User: The target is an ABM domain-containing protein.

Target sequence: MTNIANTPKPPYYAVVFSSTRSDVDEGYSEVATQMVALAAQQPGFLGIESARENIGITVSYWSDINAIKQWKANSEHMLAQQHGRTKWYSDFKVRIAKVERDYGTL

Starting nanobody sequence: EVQLVESGGGLVQPGGSLTLSCAASGFTSGIYLMAWYRQAPGKKRELVAGILNNGDTSYMDSVKGRFTISRDNAKNSVYLQMNSLRAEDTAVYYCAALRNGANGKLYWGQGTLVTVSS

Here is the predicted structure of the unmutated complex.
């Protein structure tokens, strides 16, 4: 079944990570798996979705700004240990947004 | 109701092996992440190994080459084969799961004690 997160009623926050990959793939799936596990154990985590073709987009959902600050610190530390920011991505951008409304089948 | 039931813990000598198992029930939409965490006395709970529904795995550095995580999606079960055990592997090991469509809840088992002692 699908990767669409079943978030609670708004408001909540979204962290949108958009990226393009470099030619280097070594170690990526392992660190990506670790990042899912790290995010999921943090207080305030509400869900995660990702998809990749030429551009990759991962959206994580959070209950509050403090949870995002903790996630940012942890994820940046993990990427720095692996030099992953420059190793795996040719470009990326992170956007932090407040979700005021949602609708859908979920 | 969601349940995670661990088994396979016990006392083992250094250099020995154990296989931990965890059976998950109550996940009607399936499970995205299954993982093993551990907590030694006086320490924070730490991720030991994780496995996604697509088969991607991750291991903490100190267990790489010694531990293997695997899952059986049909049985909603995850396994941790622990080889070449060391005293520092002594801990309570917890199974954890994040369901498909991740709803902000990581589910935990009760834990199984692994003691590595001569």
């Amino acid at each position: 079944m699908t990767n669409i997160a079943n978030t609670p009623k708004p408001p909540y926050y979204a962290v949108v990570f958009s990226s393009t990959r470099s030619d280097v793939d070594e170690g990526y799936s392992e660190v990506a798996t670790q990042m899912v596990a790290l995010a999921a154990q943090q207080p305030g985590f509400l869900g995660i979705e990702s998809a990749r073709e030429n551009i990759g987009i991962t959206v994580s959902y959070w209950s509050d700004i403090n949870a995002i600050k903790q996630w940012k610190a942890n994820s940046e530390h993990m990427l720095a240990q692996q030099h992953g920011r420059t190793k795996w991505y040719s470009d990326f951008k992170v956007r932090i947004a407040k979700v005021e409304r949602d609708y859908g089948t979920l | 109701e969601v349940q995670l039931v661990e088994s396979g813990g016990g006392l083992v000598q250094p250099g020995g092996s154990l296989t931990l198992s965890c059976a998950a029930s109550g996940f009607t939409s399936g499970i995205y992440l299954m993982a093993w965490y551990r907590q030694a006395p006086g320490k924070k709970r730490e991720l030991v190994a994780g496995i996604l529904n697509n088969g991607d795995t991750s291991y903490m550095d100190s267990v790489k080459g010694r531990f293997t995580i695997s899952r059986d999606n049909a049985k909603n079960s995850v396994y941790l084969q622990m080889n070449s055990l060391r005293a520092e592997d002594t801990a309570v090991y917890y199974c954890a799961a994040l369901r498909n469509g991740a709803n902000g809840k990581l589910y935990w088992g009760q834990g199984t004690l692994v003691t590595v002692s001569s």

Model: All structures and binding effects here are computed predictions, not experimental measurements.

User: Numbering each chain sequentially, what does the binder replacement Leu33Thr do?

Model: Leu33, in CDR1, rests against target Ala37. The predicted effect is strongly negative. No reliable pose emerges, but smaller, polar threonine probably covers this nonpolar spot poorly. The starting design remains the baseline.

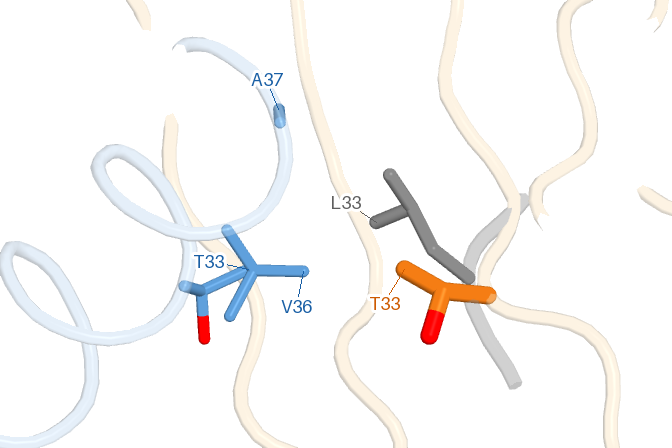
Leu33Thr overlaid on the baseline pose near target Thr33, Val36 and Ala37, with the old side chain gray, the new one orange and target residues blue. Each close-up shows one of several predicted models, with close polar atoms joined by dashes; the description keeps to bonds found in a majority of the models.

User: What about Ser58Asp with Gly104Leu?

Model: Ser58 in CDR2 contacts target Glu30, Thr33 and Gln34, hydrogen bonding to Gln34 and the Glu30 backbone. Gly104 in CDR3 shares a backbone hydrogen bond with target Leu46. This mutant underperforms badly in silico and is dropped. Its placement is uncertain, though aspartate may repel target Glu30.

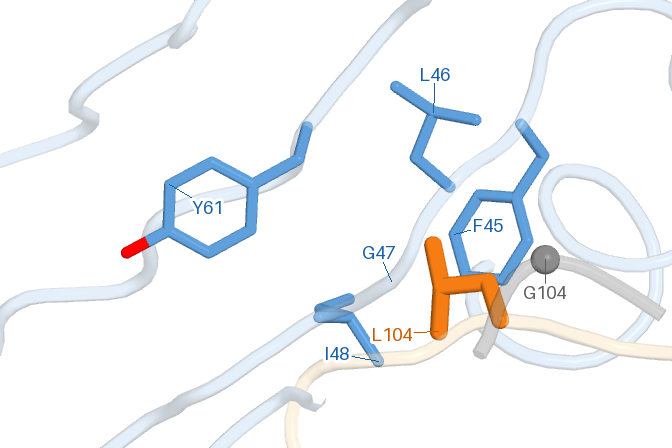
Gly104Leu overlaid on the baseline pose near target Phe45, Leu46 and Gly47.

User: How do Asn103Arg and Leu106Ile fare?

Model: In CDR3, Asn103 grazes target Asn6 and Leu46, while Leu106 lies against target Ala40 and Gln41. The pair is predicted to diminish binding and is not kept. There is no dependable structure, but isoleucine's earlier branching might fit the target helix less well.

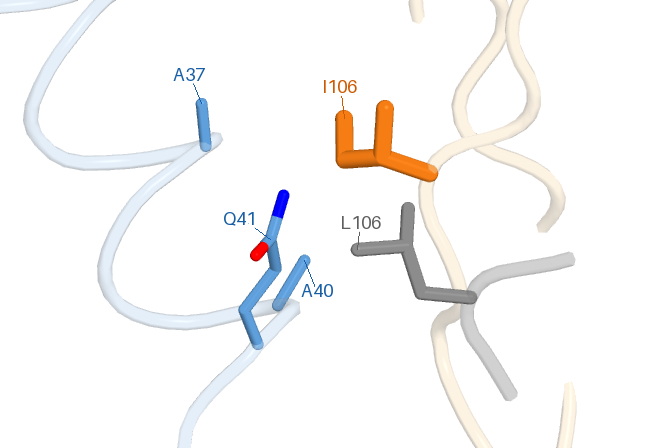
Leu106Ile beside target Ala37, Ala40 and Gln41.

User: And Gly50Ala with Gly104Leu?

Model: Gly50 in CDR2 only brushes target Thr33, and Gly104 has its backbone bond to target Leu46. Predicted binding is essentially unchanged, so the baseline stays. Ala50 lightly touches target Thr33 and Ala37, and Leu104 trades the bond for packing against target Thr7. Elsewhere, binder Leu52 loses target Val36, binder Leu98 loses target Phe45, and binder Ser58 loses its bond to target Gln34. Gains and losses may cancel. Since Gly104Leu is tolerated here, Ser58Asp looks the likelier cause of the earlier drop.

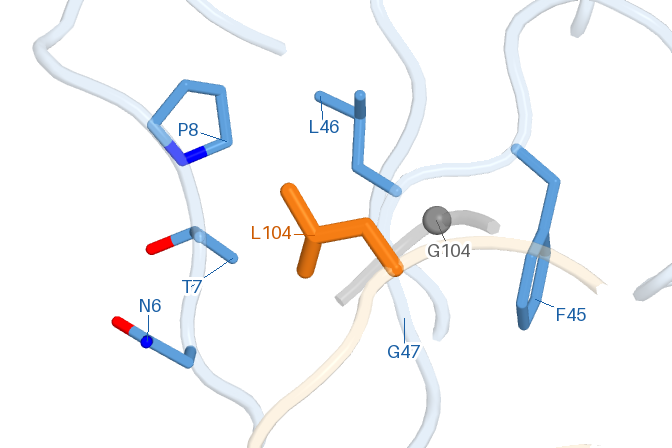
Gly104Leu among target Asn6, Thr7, Pro8 and Leu46.

User: What happens with Leu52Ser and Ser58Lys?

Model: Leu52 in CDR2 covers target Thr33 and Val36, while Ser58 bonds to target Glu30 and Gln34. By the model, this mutant is far less likely to bind, and it is discarded. It has no convincing pose; lost leucine packing and lost serine hydrogen bonds could both contribute.

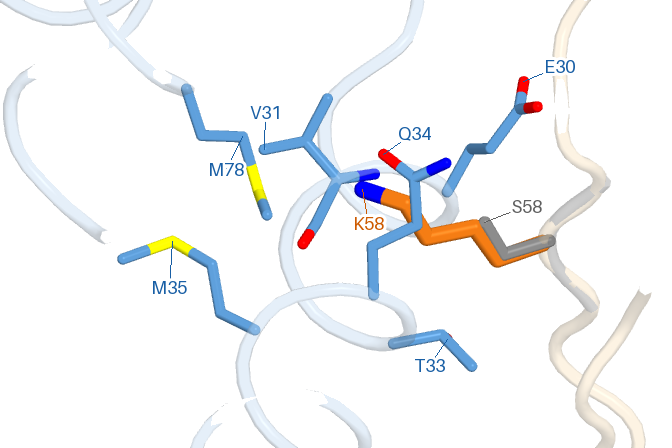
Ser58Lys overlaid on the baseline pose near target Glu30, Thr33 and Gln34.

User: What do Asn100Leu and Gly101Thr do?

Model: In CDR3, Asn100 skims target Met1, and Gly101 forms a backbone hydrogen bond with target Asn6. The predicted effect is negative, leaving the baseline in place. The new contacts are uncertain, but threonine may restrict a loop shape that glycine allows.

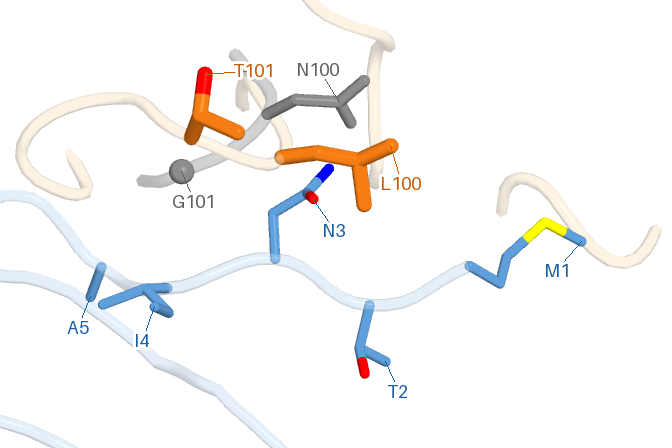
Asn100Leu and Gly101Thr beside target Met1 through Ala5.

User: How about Leu33Ile alone?

Model: This again replaces the leucine against target Ala37. It is predicted to diminish binding sharply and is rejected. No trustworthy pose results. Isoleucine is as nonpolar as leucine but, like threonine, branches next to the backbone, so shape probably matters here.

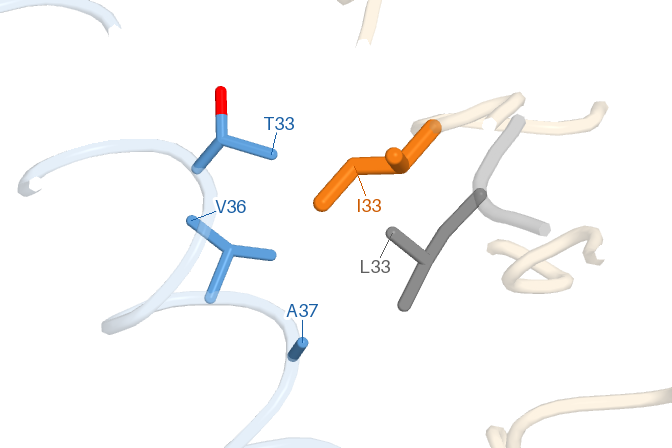
Leu33Ile beside target Thr33, Val36 and Ala37.

User: And Gly50Ser plus Leu52Phe?

Model: Gly50 just reaches target Thr33, and Leu52 sits on target Thr33 and Val36. The mutant underperforms in silico, so neither replacement is kept. Its geometry is unresolved, though enlarging both residues might crowd the target helix.

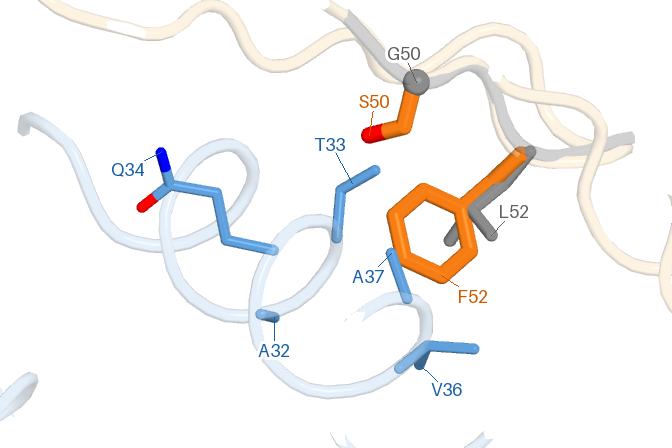
Gly50Ser and Leu52Phe overlaid on the baseline pose near target Thr33, Val36 and Ala37.

User: What comes of Asp56Gln with Asn100Ile?

Model: Asp56 in CDR2 leans on target Ser29, and Asn100 has marginal contact with target Met1. The model finds this mutant less likely to bind, and the baseline holds. With no reliable pose, contacts cannot explain why.

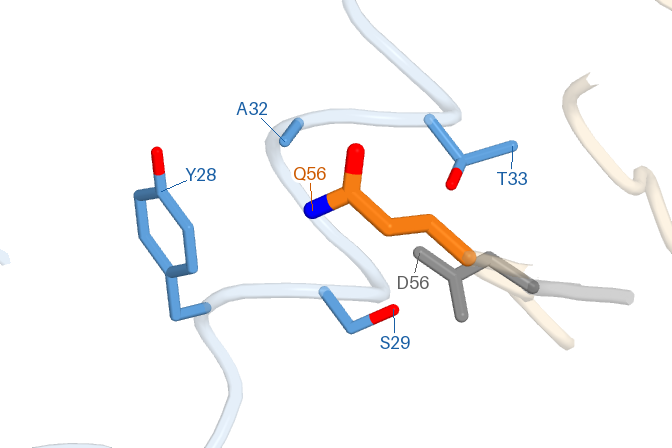
Asp56Gln near target Ser29, Ala32 and Thr33.

User: What about Leu52Ser with Leu106Trp?

Model: Leu52 meets target Thr33 and Val36, and Leu106 meets target Ala40 and Gln41. The predicted effect is heavily negative, and the pair is dropped. The binder cannot be placed with confidence. Shrinking one leucine and enlarging the other may disturb packing at both places along the helix.

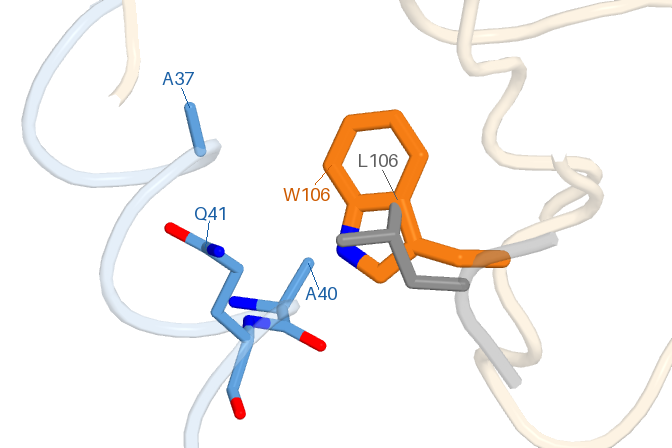
Leu106Trp beside target Ala37, Ala40 and Gln41.

User: And Leu106Trp with Ser58Gly?

Model: This changes the same leucine and the serine bonded to target Glu30 and Gln34. The combination is predicted to diminish binding, so the starting design is still the baseline. No clear pose emerges. Tryptophan may be too bulky, but glycine also removes the serine hydroxyl, and the effects cannot be separated.

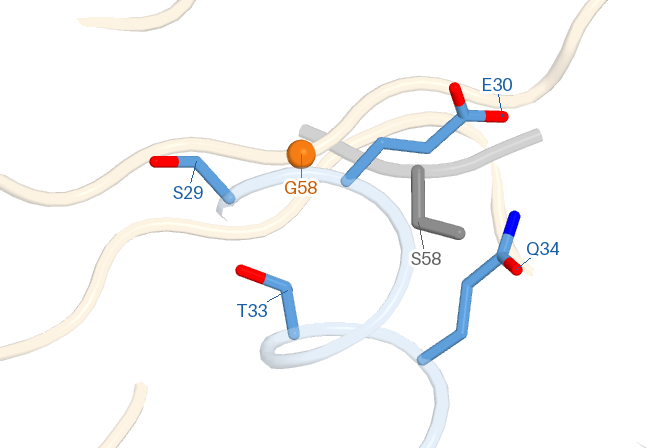
Ser58Gly near target Glu30, Thr33 and Gln34.

User: How do Gly30Asn and Ser58Phe fare?

Model: Gly30 in CDR1 has no consistent target contact, while Ser58 sits against target Glu30, Thr33 and Gln34. This mutant outperforms in silico and becomes the baseline. Phe58 packs against those same residues without the hydrogen bonds, and Asn30 grazes target Met1 and Thr2. Binder Asn100 gains packing against target Ala5 and a backbone bond with target Asn6. A broad ring on the helix may outweigh serine's bonds, although either replacement could be responsible.

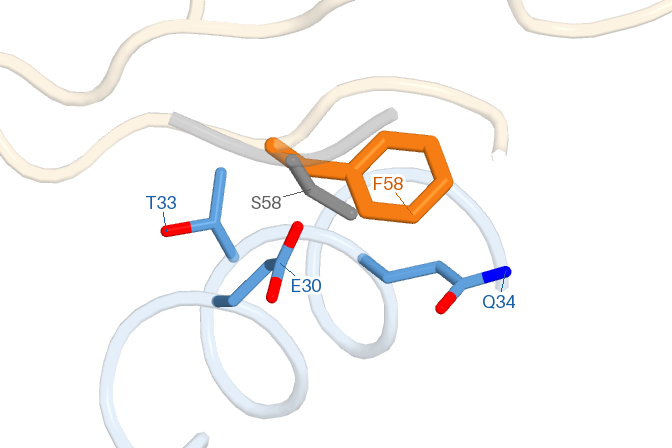
Ser58Phe beside target Glu30, Thr33 and Gln34.

User: What do Asn30Thr and Phe58Ile do from there?

Model: Asn30 brushes target Met1 and Thr2, and Phe58 spans target Glu30, Thr33 and Gln34. The predicted effect is negative, so both stay. Thr30 skims target Met1 and Asn3. Ile58 keeps target Glu30 and Thr33 but misses Gln34, and binder framework Leu47 loses target Ala37. Isoleucine may cover too little of the helix, though it is not tested alone.

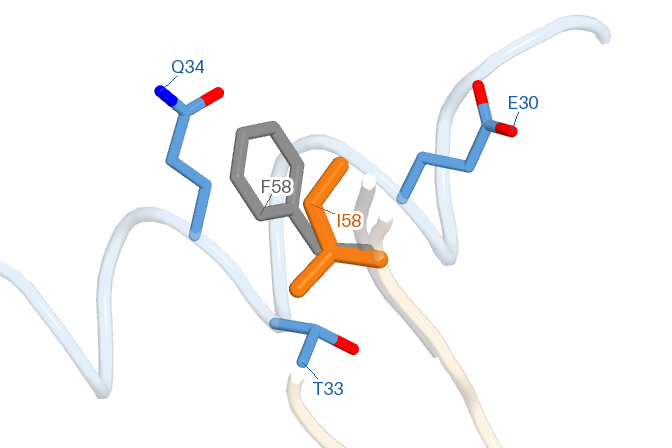
Phe58Ile beside target Glu30, Thr33 and Gln34.

User: What about Asn103Arg alone?

Model: In this baseline, Asn103 lightly touches target Pro8, Phe45 and Leu46. The predicted effect is neutral, and the replacement is not adopted. Arginine finds no lasting contact, suggesting a peripheral position. That points to Leu106Ile as the liability in the earlier pair, although the baseline differs.

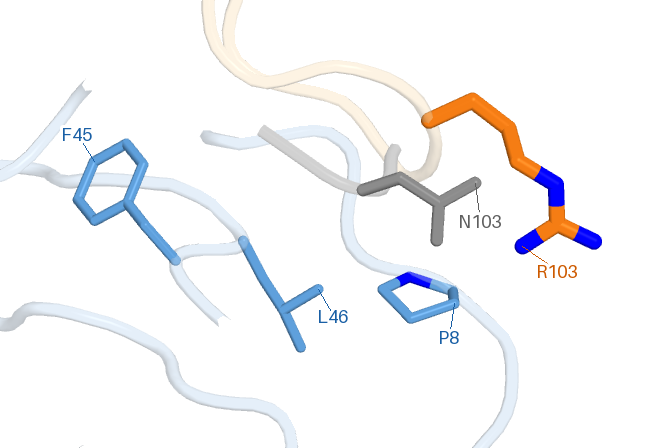
Asn103Arg near target Pro8, Phe45 and Leu46.

User: And Leu52Gln with Ala102Pro?

Model: Leu52 rests on target Thr33 and Val36, while Ala102 in CDR3 has no stable contact. The pair is predicted to boost binding and is carried forward. Gln52 packs against target Thr33 and hydrogen bonds to it, and Pro102 grazes target Asn6, Thr7, Pro8 and Leu46. The backbone of binder Asp56 gains a bond to target Thr33 and binder Asn100 reaches target Ile48, while binder Leu47 loses target Ala37. Glutamine may suit the threonine hydroxyl and proline may steady the loop, but their shares are unknown.

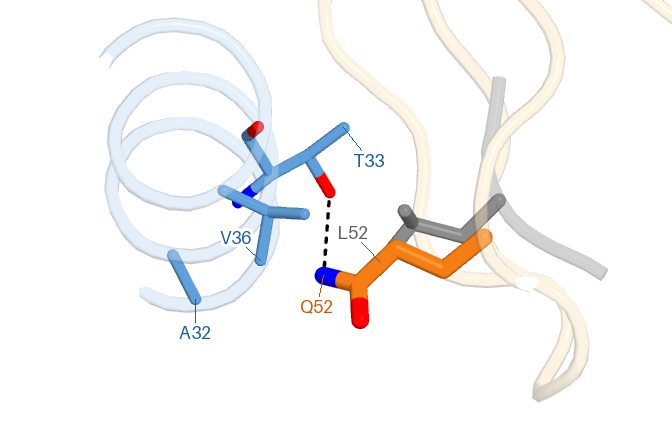
Leu52Gln beside target Ala32, Thr33 and Val36.

User: What does Ile31Leu do?

Model: Ile31 in CDR1 makes only glancing contact with target Asn3. By the model, the mutant is more likely to bind, making it the baseline. Leu31 has no persistent target contact, and binder Gly104 loses its backbone bond with target Leu46, so the contacts do not explain the gain.

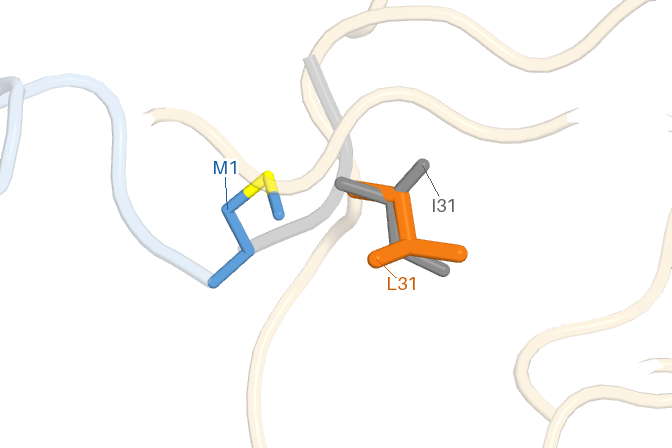
Ile31Leu near target Met1.

User: How about Gln52Ile with Asp56Arg?

Model: Gln52 and the Asp56 backbone both hydrogen bond to target Thr33, and Asp56 also contacts target Ser29. This mutant underperforms severely in silico and is set aside. Its pose is uncertain, but isoleucine cannot make glutamine's side-chain bond, and arginine's length and opposite charge may fit poorly.

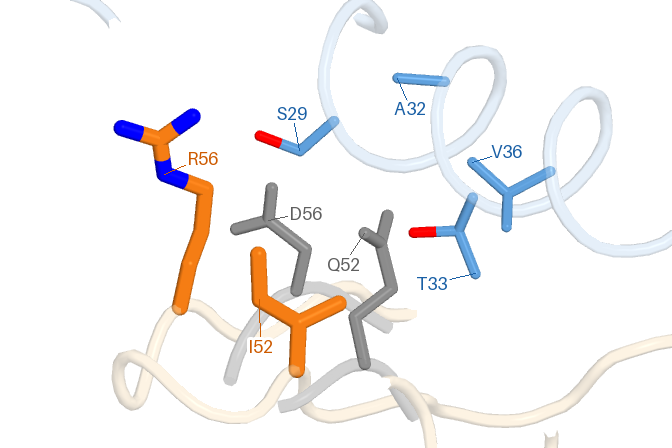
Gln52Ile and Asp56Arg near target Ser29, Ala32, Thr33 and Val36.

User: Which design is best overall?

Model: It carries Gly30Asn, Ile31Leu, Leu52Gln, Ser58Phe and Ala102Pro. It far outperforms the start in silico, with moderate confidence in its predicted interface.

Final sequence: EVQLVESGGGLVQPGGSLTLSCAASGFTSNLYLMAWYRQAPGKKRELVAGIQNNGDTFYMDSVKGRFTISRDNAKNSVYLQMNSLRAEDTAVYYCAALRNGPNGKLYWGQGTLVTVSS

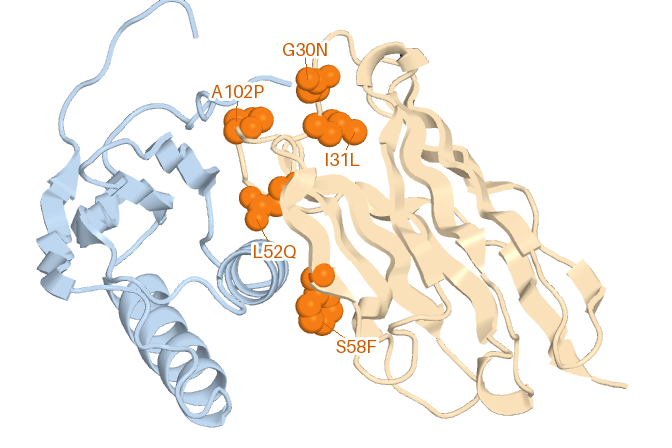
The whole final complex, with the target pale blue, the binder pale orange and side chains that differ from the start as orange spheres.

User: What does this target want from a binder?

Model: The predictions favor covering the target helix from Ser29 to Gln41 with well-fitted nonpolar side chains. Binder Leu33 sits on target Val36 and Ala37, binder Phe58 on target Glu30, Thr33 and Gln34, and binder Leu106 on target Ala40 and Gln41. Binder Tyr32 and Leu98, never varied, extend this packing to target Ile48 and Phe45, respectively.

They also favor polar partners along that helix: binder Gln52 and the Asp56 backbone for target Thr33, framework Tyr37 for target Gln41, and framework Lys64 for a salt bridge with target Glu30. Beyond it, binder Asn53 bonds to target Asn3, and binder Asn100 to the backbones of target Asn6 and Ile48.

The clearest thing to avoid, by the model, is threonine or isoleucine at binder position 33. Evidence from paired replacements also argues against serine, phenylalanine or isoleucine at 52, charged residues, glycine or isoleucine at 58, leucine or isoleucine at 100, and isoleucine or tryptophan at 106.